The target was a bacterial PIN domain-containing protein.

Target sequence: MARTEPSLVRPPATLVDACVILDLTTNDPKWADWSESALAQAADEGPLVINPIVYAEVSVDFTSIEELDEVLDDADLRREPLPFEAGFLAGKAYLTYRRRGGHRRSPLADFYIGAHAAIAGHRLLTRDAARYTTYFPTIPLISPDS

Starting minibinder sequence: MEALREVARRYLSPEEAERLAERLRPSEGSPRRMIALSIFFLVAAMREAGYGSEEIREAIRALKRESEREARAR

Predicted structure:
């Protein structure tokens, strides 16, 4: 079976980290203005994407799945599944993390999120860039320090 | 955006509704910005005002209807 490769370059989508969404839905007194401006800019430049890891993290502040789904869908956040290849990269990031003295017994959410952006070729919008720069230095980051 | 102001006035004080509409104003002319920010602004303001999930869902649906009405009126 022959594989078909895309012949066109598409505008890059932006994977939106949960912290940015939560800053806005909680009107965070410190970060809501930054997250608002960054999200608006990313929306102008291409599609906005989330994955199941981001969904899970945002869901912590919702008591109704129906409310959460309406918020995310009506905000035009495209849902993408986590690619299996991103799972492999997250495992490698976790191995590096443990070799650097990390104590967690499973891969961190950031490893799955950063790996997804890397595999899919997405930009990553986050308020907290440090772990992504460490473990995924080649992905384009949109963050307060960028 | 008139739709966000209209819906917010149903649930929030006139002052809060105007604040949200003014916060959204820089995004006028960009449908993608308007959609995303309108939803997030409304949810945050209604939660601060003490509304529960059911009222917020009703407001989101009303916002969608008002936004569609505005689009048709142009």
């Amino acid at each position: 079976m022959a594989r078909t490769e895309p012949s066109l370059v598409r505008p890059p989508a932006t994977l939106v980290d949960a912290c940015v969404i939560l800053d806005l839905t909680t009107n965070d007194p410190k970060w809501a203005d930054w997250s608002e401006s960054a999200l608006a800019q990313a929306a102008d430049e291409g599609p906005l994407v989330i994955n199941p890891i981001v969904y899970a993290e945002v869901s912590v502040d919702f008591t109704s799945i129906e409310e959460l789904d309406e918020v995310l869908d009506d905000a035009d956040l495209r849902r993408e599944p986590l690619p299996f290849e991103a799972g492999f990269l997250a495992g490698k990031a976790y191995l590096t993390y443990r070799r650097r003295g990390g104590h967690r017994r499973s891969p961190l959410a950031d490893f799955y999120i950063g790996a997804h952006a890397a595999i899919a070729g997405h930009r990553l919008l986050t308020r907290d860039a440090a772990r992504y720069t460490t473990y995924f230095p080649t992905i384009p980051l949109i963050s307060p320090d960028s | 955006m008139e739709a966000l102001r209209e819906v917010a006035r149903r649930y929030l004080s006139p002052e809060e509704a105007e604040r949200l509409a003014e916060r959204l104003r820089p995004s006028e002319g960009s449908p993608r910005r308007m959609i995303a920010l309108s939803i997030f602004f409304l949810v945050a303001a209604m939660r601060e005002a003490g509304y529960g999930s059911e009222e917020i869902r009703e407001a989101i649906r009303a916002l969608k209807r008002e936004s569609e009405r505005e689009a048709r009126a142009r």

All structures and binding outcomes described here were computed, and none was measured.

The first mutant carried p.Val43Ala in binder helix 3, where valine only grazed target Thr25, Glu67 and Val71. Against the starting design, the initial parent, it was predicted to be very harmful. The binder could no longer be placed reliably. Such light contacts hardly explained this, though valine may have filled space that supported its neighbours.

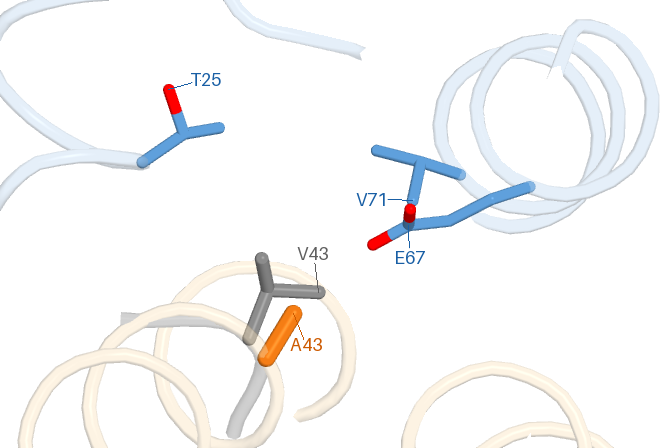
The p.Val43Ala mutant laid onto the parent's pose, with the old side chain gray, the new one orange, and target Thr25, Glu67 and Val71 blue. Each close-up shows one of several predicted models, with close polar atoms joined by dashes; the text counts only contacts that most of the models share.

The mutation p.Arg33Lys changed a helix 3 arginine that lay against target Ala40 and formed a salt bridge with Asp44. It was predicted to be severely harmful, and no dependable binding geometry emerged. Positive charge alone was apparently insufficient without arginine's reach and its flat, hydrogen-bonding guanidinium group.

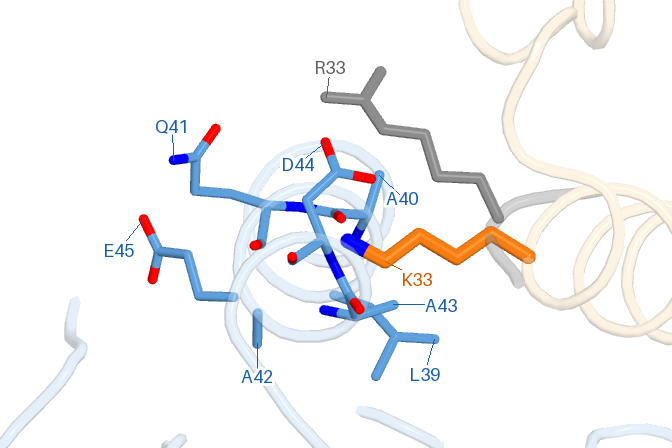
The p.Arg33Lys mutant superposed on the parent near target Ala40, Gln41 and Asp44.

In binder helix 4, p.Ile60Leu replaced an isoleucine that touched target Asp74. This was predicted to be very helpful, and the mutant became the parent. Leu60 rested against target Glu70 and Val71, while binder Glu48 gained a hydrogen bond to target Asn27. Moving the branch point away from the backbone probably let the side chain fit this target helix better.

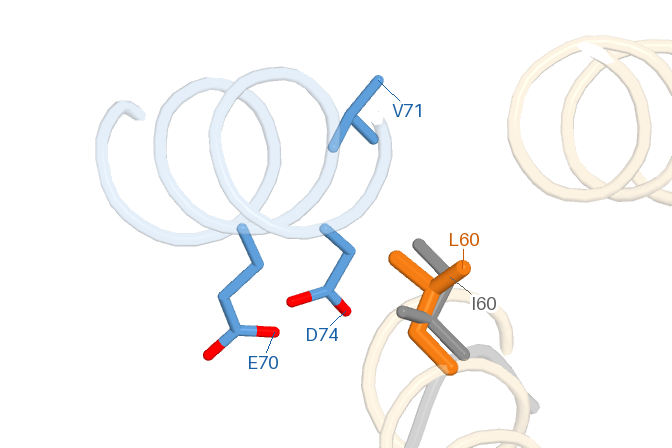
Binder p.Ile60Leu with target Glu70, Val71 and Asp74.

Next, p.Ile39Met altered a helix 3 residue that contacted target Val71, Asp74 and Ala75. The predicted effect was strongly harmful. Methionine kept only Asp74, and binder Leu60 lost its contact with target Val71. A flexible chain may have supported the surrounding packing less well.

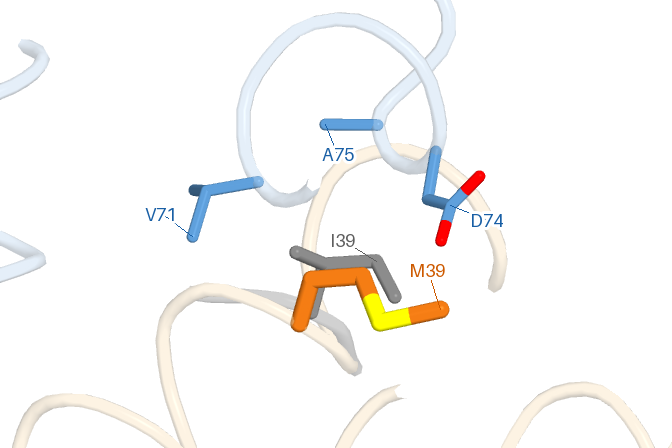
Binder p.Ile39Met beside target Val71, Asp74 and Ala75.

With p.Ala44Ile, a helix 3 alanine resting on target Thr25 was enlarged. The mutation was predicted to be harmful. Isoleucine reached target Leu24, Thr25 and Asn27, and contacts appeared elsewhere, but binder Arg47 came away from target Phe62. The added bulk may have shifted the helix in a spot better suited to a small residue.

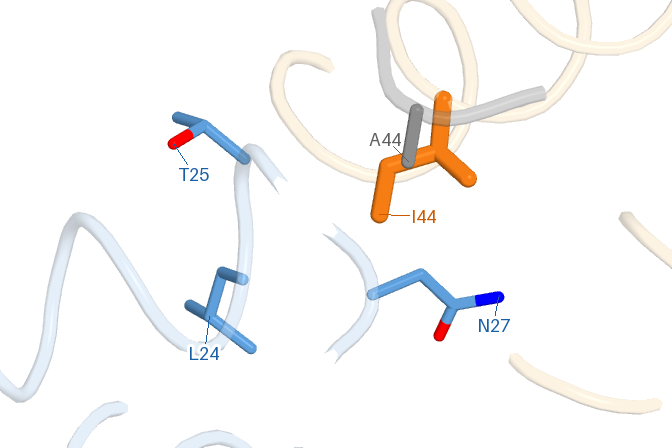
Target Leu24, Thr25 and Asn27 around binder p.Ala44Ile.

The mutation p.Glu48Asn exchanged the helix 3 glutamate that hydrogen-bonded to target Asn27. It was predicted to be harmless, with no real change, and the parent was kept. Asn48 made no lasting target contact, which suggested that the hydrogen bond contributed little.

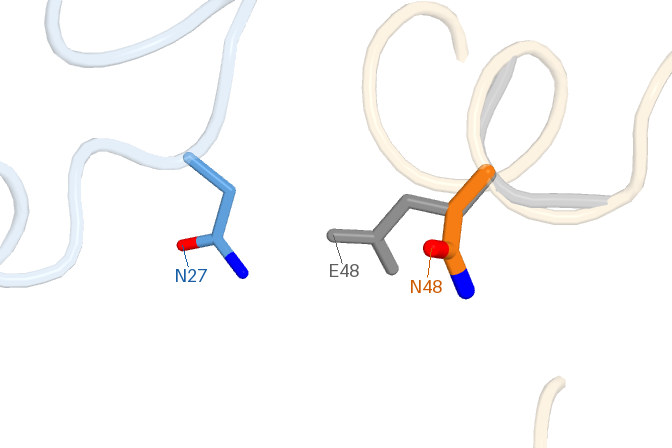
Binder p.Glu48Asn near target Asn27.

Back at binder Arg33, p.Arg33His put an imidazole in place of the side chain that touched target Ala40 and paired with Asp44. This was predicted to be highly harmful. Histidine still touched both, but a hydrogen bond to Asp44 replaced the salt bridge. Among other shifts, binder Arg32 traded its bond to the target Asp44 backbone for a salt bridge with Asp76. A short, mostly neutral ring was probably a poor partner for this carboxylate.

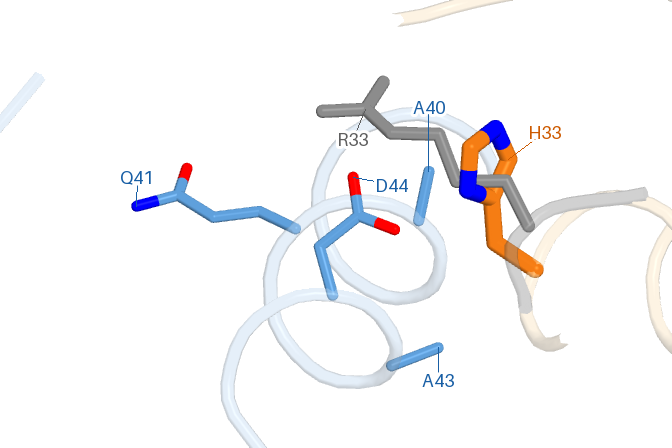
Binder p.Arg33His with target Ala40, Gln41, Ala43 and Asp44.

Another mutant, p.Arg33Phe, placed a nonpolar ring where the same arginine met target Ala40 and Asp44. The prediction was very harmful, with no trustworthy placement of the binder. Phenylalanine offered neither charge nor a side-chain hydrogen bond, presumably leaving Asp44 unsatisfied.

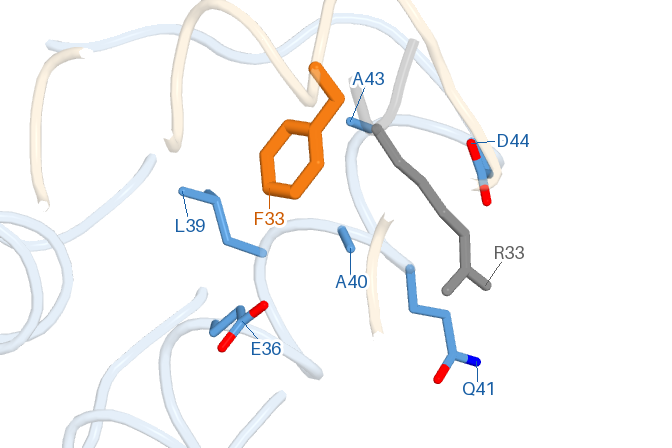
Binder p.Arg33Phe among target Glu36, Ala40 and Asp44.

The mutation p.Arg33Glu reversed the charge of that partner of target Ala40 and Asp44. It was predicted to be severely harmful. No convincing complex formed, plausibly because repulsion between carboxylates had replaced a salt bridge.

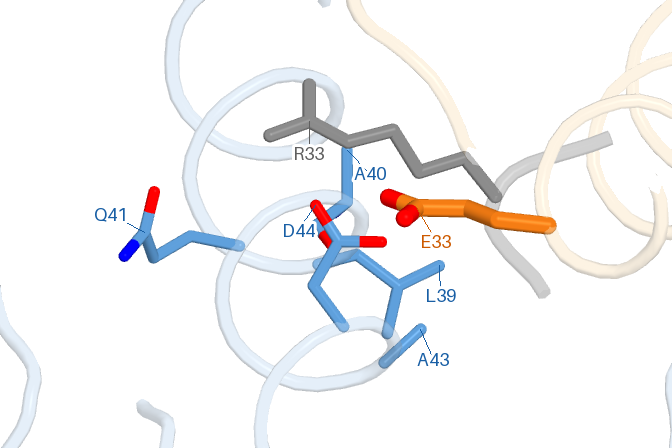
The p.Arg33Glu mutant laid onto the parent's pose by target Ala40, Gln41 and Asp44.

One position earlier in helix 3, p.Arg32Val removed an arginine that touched target Ala43 and hydrogen-bonded to the Asp44 backbone. This was predicted to be harmful. Valine retained Ala43 but could not make the hydrogen bond, a loss that a new salt bridge from binder Arg23 to target Asp33 apparently did not offset.

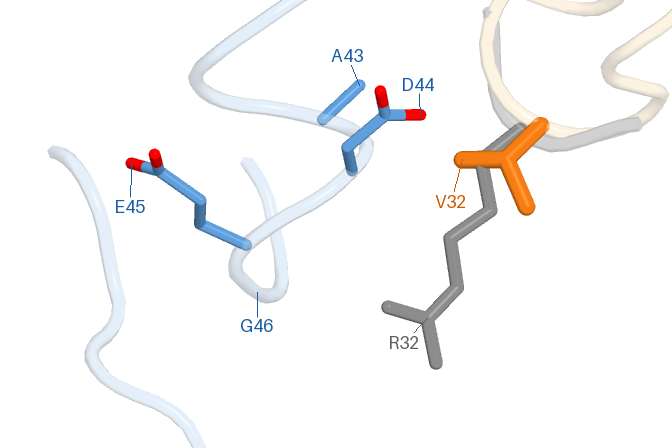
Binder p.Arg32Val beside target Ala43, Asp44, Glu45 and Gly46.

In helix 4, p.Arg57Ile replaced an arginine that lay along target Glu66, Glu67 and Glu70, forming a salt bridge with Glu70. Predicted to be helpful, it joined Leu60 in the parent. Ile57 kept the Glu66 and Glu67 contacts. Elsewhere, binder Arg23 paired with target Asp33, binder Phe41 reached target Leu24, and binder Ser53 hydrogen-bonded to target Thr63. Packing against the glutamates' carbon stems may have seated the binder better than the charge pair had.

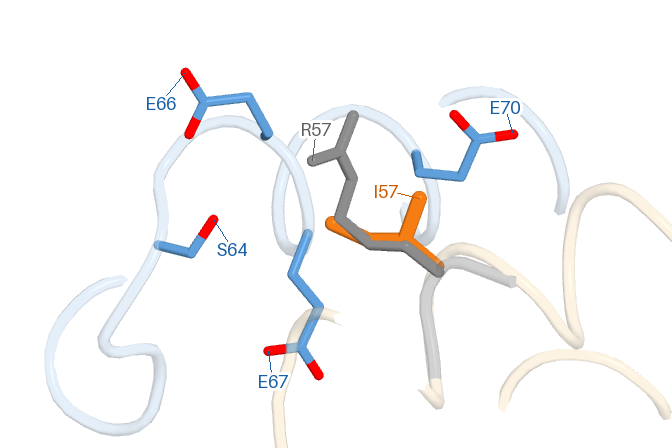
Binder p.Arg57Ile with target Ser64, Glu66, Glu67 and Glu70.

A turn further along, p.Arg61Glu changed an arginine that both touched target Glu70 and formed a salt bridge with it. The mutation was predicted to be very harmful. Glu61 brought a negative charge close to Glu70, and binder Phe41 lost target Leu24. Repulsion was the likely cause.

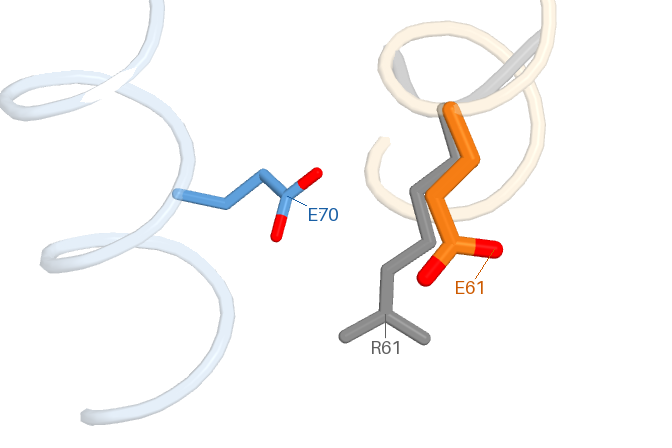
Binder p.Arg61Glu and target Glu70.

The mutation p.Ile35Val trimmed a methyl group from a helix 3 residue lying on target Ala75. It was predicted to be harmless but brought no gain, so the parent stayed. Valine still met Ala75, and binder Arg61 added a salt bridge to target Glu66. The smaller side chain seemed sufficient for this contact.

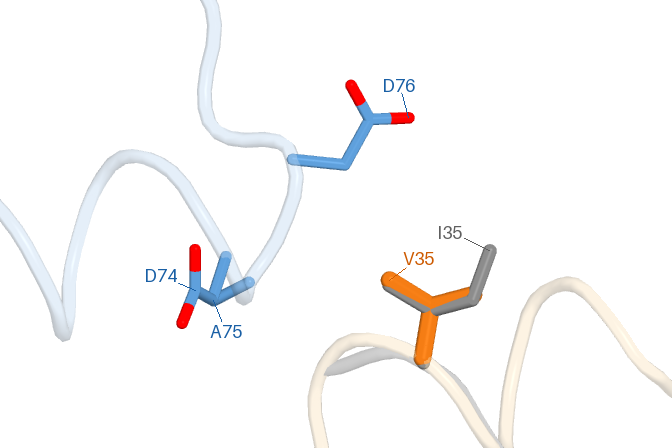
Binder p.Ile35Val near target Asp74, Ala75 and Asp76.

With p.Ile39Tyr, an aromatic ring replaced the helix 3 isoleucine that contacted target Val71, Asp74 and Ala75. This was predicted to be helpful and was carried into the parent. Tyr39 touched only Asp74, but binder Leu37 gained target Leu39, and binder Phe40 gained target Leu72 and Leu77. Links from binder Ser53 to target Thr63 and from binder Lys64 to target Glu70 were lost. Since methionine had also touched only Asp74, the benefit probably came from the rigid ring's effect on neighbouring packing.

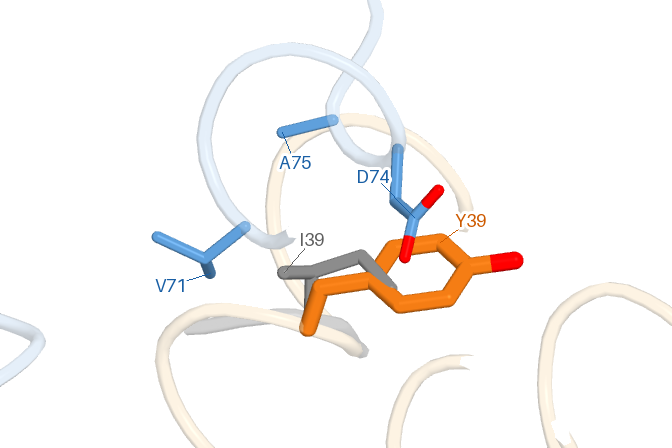
Target Val71, Asp74 and Ala75 around binder p.Ile39Tyr.

The mutation p.Arg61Leu removed the charge from the helix 4 arginine paired with target Glu70. Its predicted effect was harmless, essentially neutral, and the parent was retained. Leucine still lay against Glu70 without a salt bridge. The earlier glutamate had therefore probably done its damage through repulsion rather than loss of the bridge.

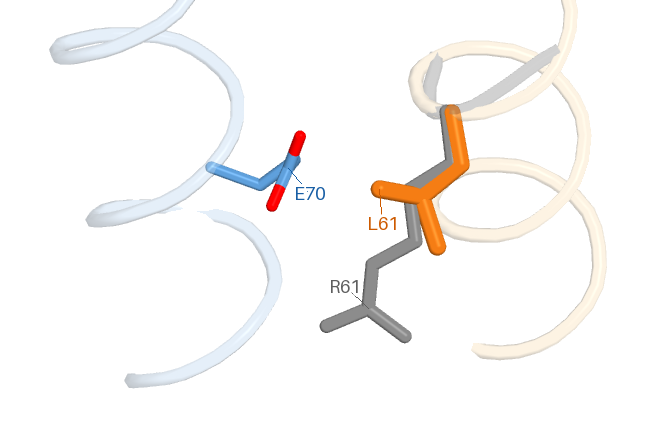
Binder p.Arg61Leu beside target Glu70.

In p.Leu60Tyr, a phenol replaced the helix 4 leucine nestled against target Glu70 and Val71. This was predicted to be strongly harmful, and the binder found no reliable position. Tyrosine was probably too large for a site that distinguished even leucine from isoleucine.

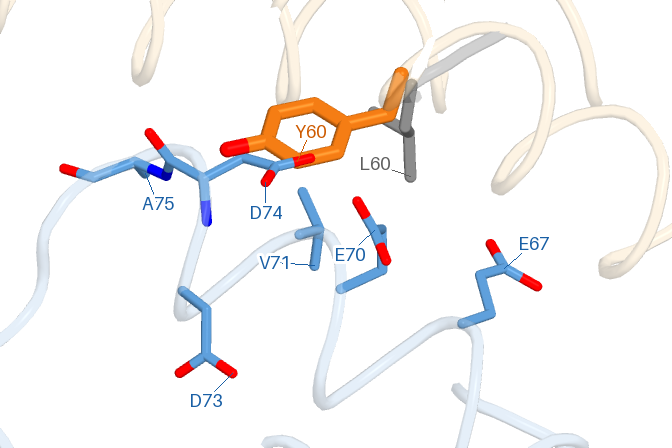
The p.Leu60Tyr mutant superposed on the parent near target Glu70, Val71 and Asp74.

The best design combined p.Ile39Tyr, p.Arg57Ile and p.Ile60Leu. It was predicted to be far better than the starting design, with a confidently modelled interface.

Final sequence: MEALREVARRYLSPEEAERLAERLRPSEGSPRRMIALSYFFLVAAMREAGYGSEEIIEALRALKRESEREARAR

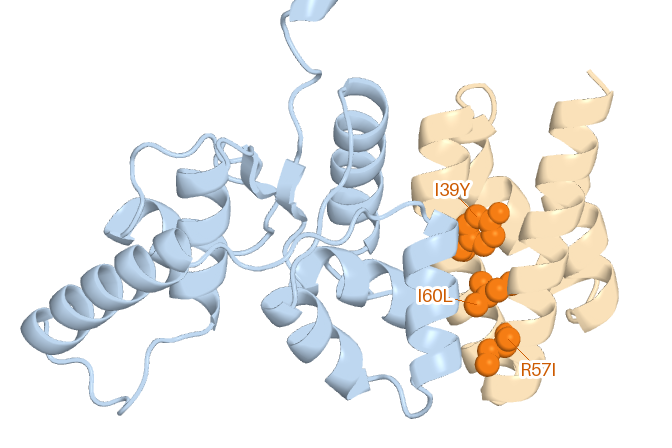
The whole final complex, with the target pale blue, the binder pale orange, and side chains that differ from the start as orange spheres.

Overall, the predictions favoured a hydrophobic centre on binder helices 3 and 4, edged by polar contacts. Binder Phe40 sat in a target patch that included Ile21, Leu24, Leu39, Val71 and Leu72, while binder Arg47 paired with target Glu67, though neither binder residue was varied. The clearest requirement was arginine at binder position 33, facing target Asp44, where lysine, histidine, phenylalanine and glutamate were all predicted to be very harmful.

At the binder's packing positions, the predictions favoured leucine at 60 over isoleucine or tyrosine, tyrosine at 39 over isoleucine and especially methionine, and isoleucine at 57 over arginine. They also favoured keeping Val43, a small Ala44, and Arg32. Binder position 35 tolerated valine, 48 asparagine and 61 leucine. The changes to avoid were replacing Arg33, shrinking Val43, adding bulk at 44 or 60, and placing a negative charge at 61 beside target Glu70.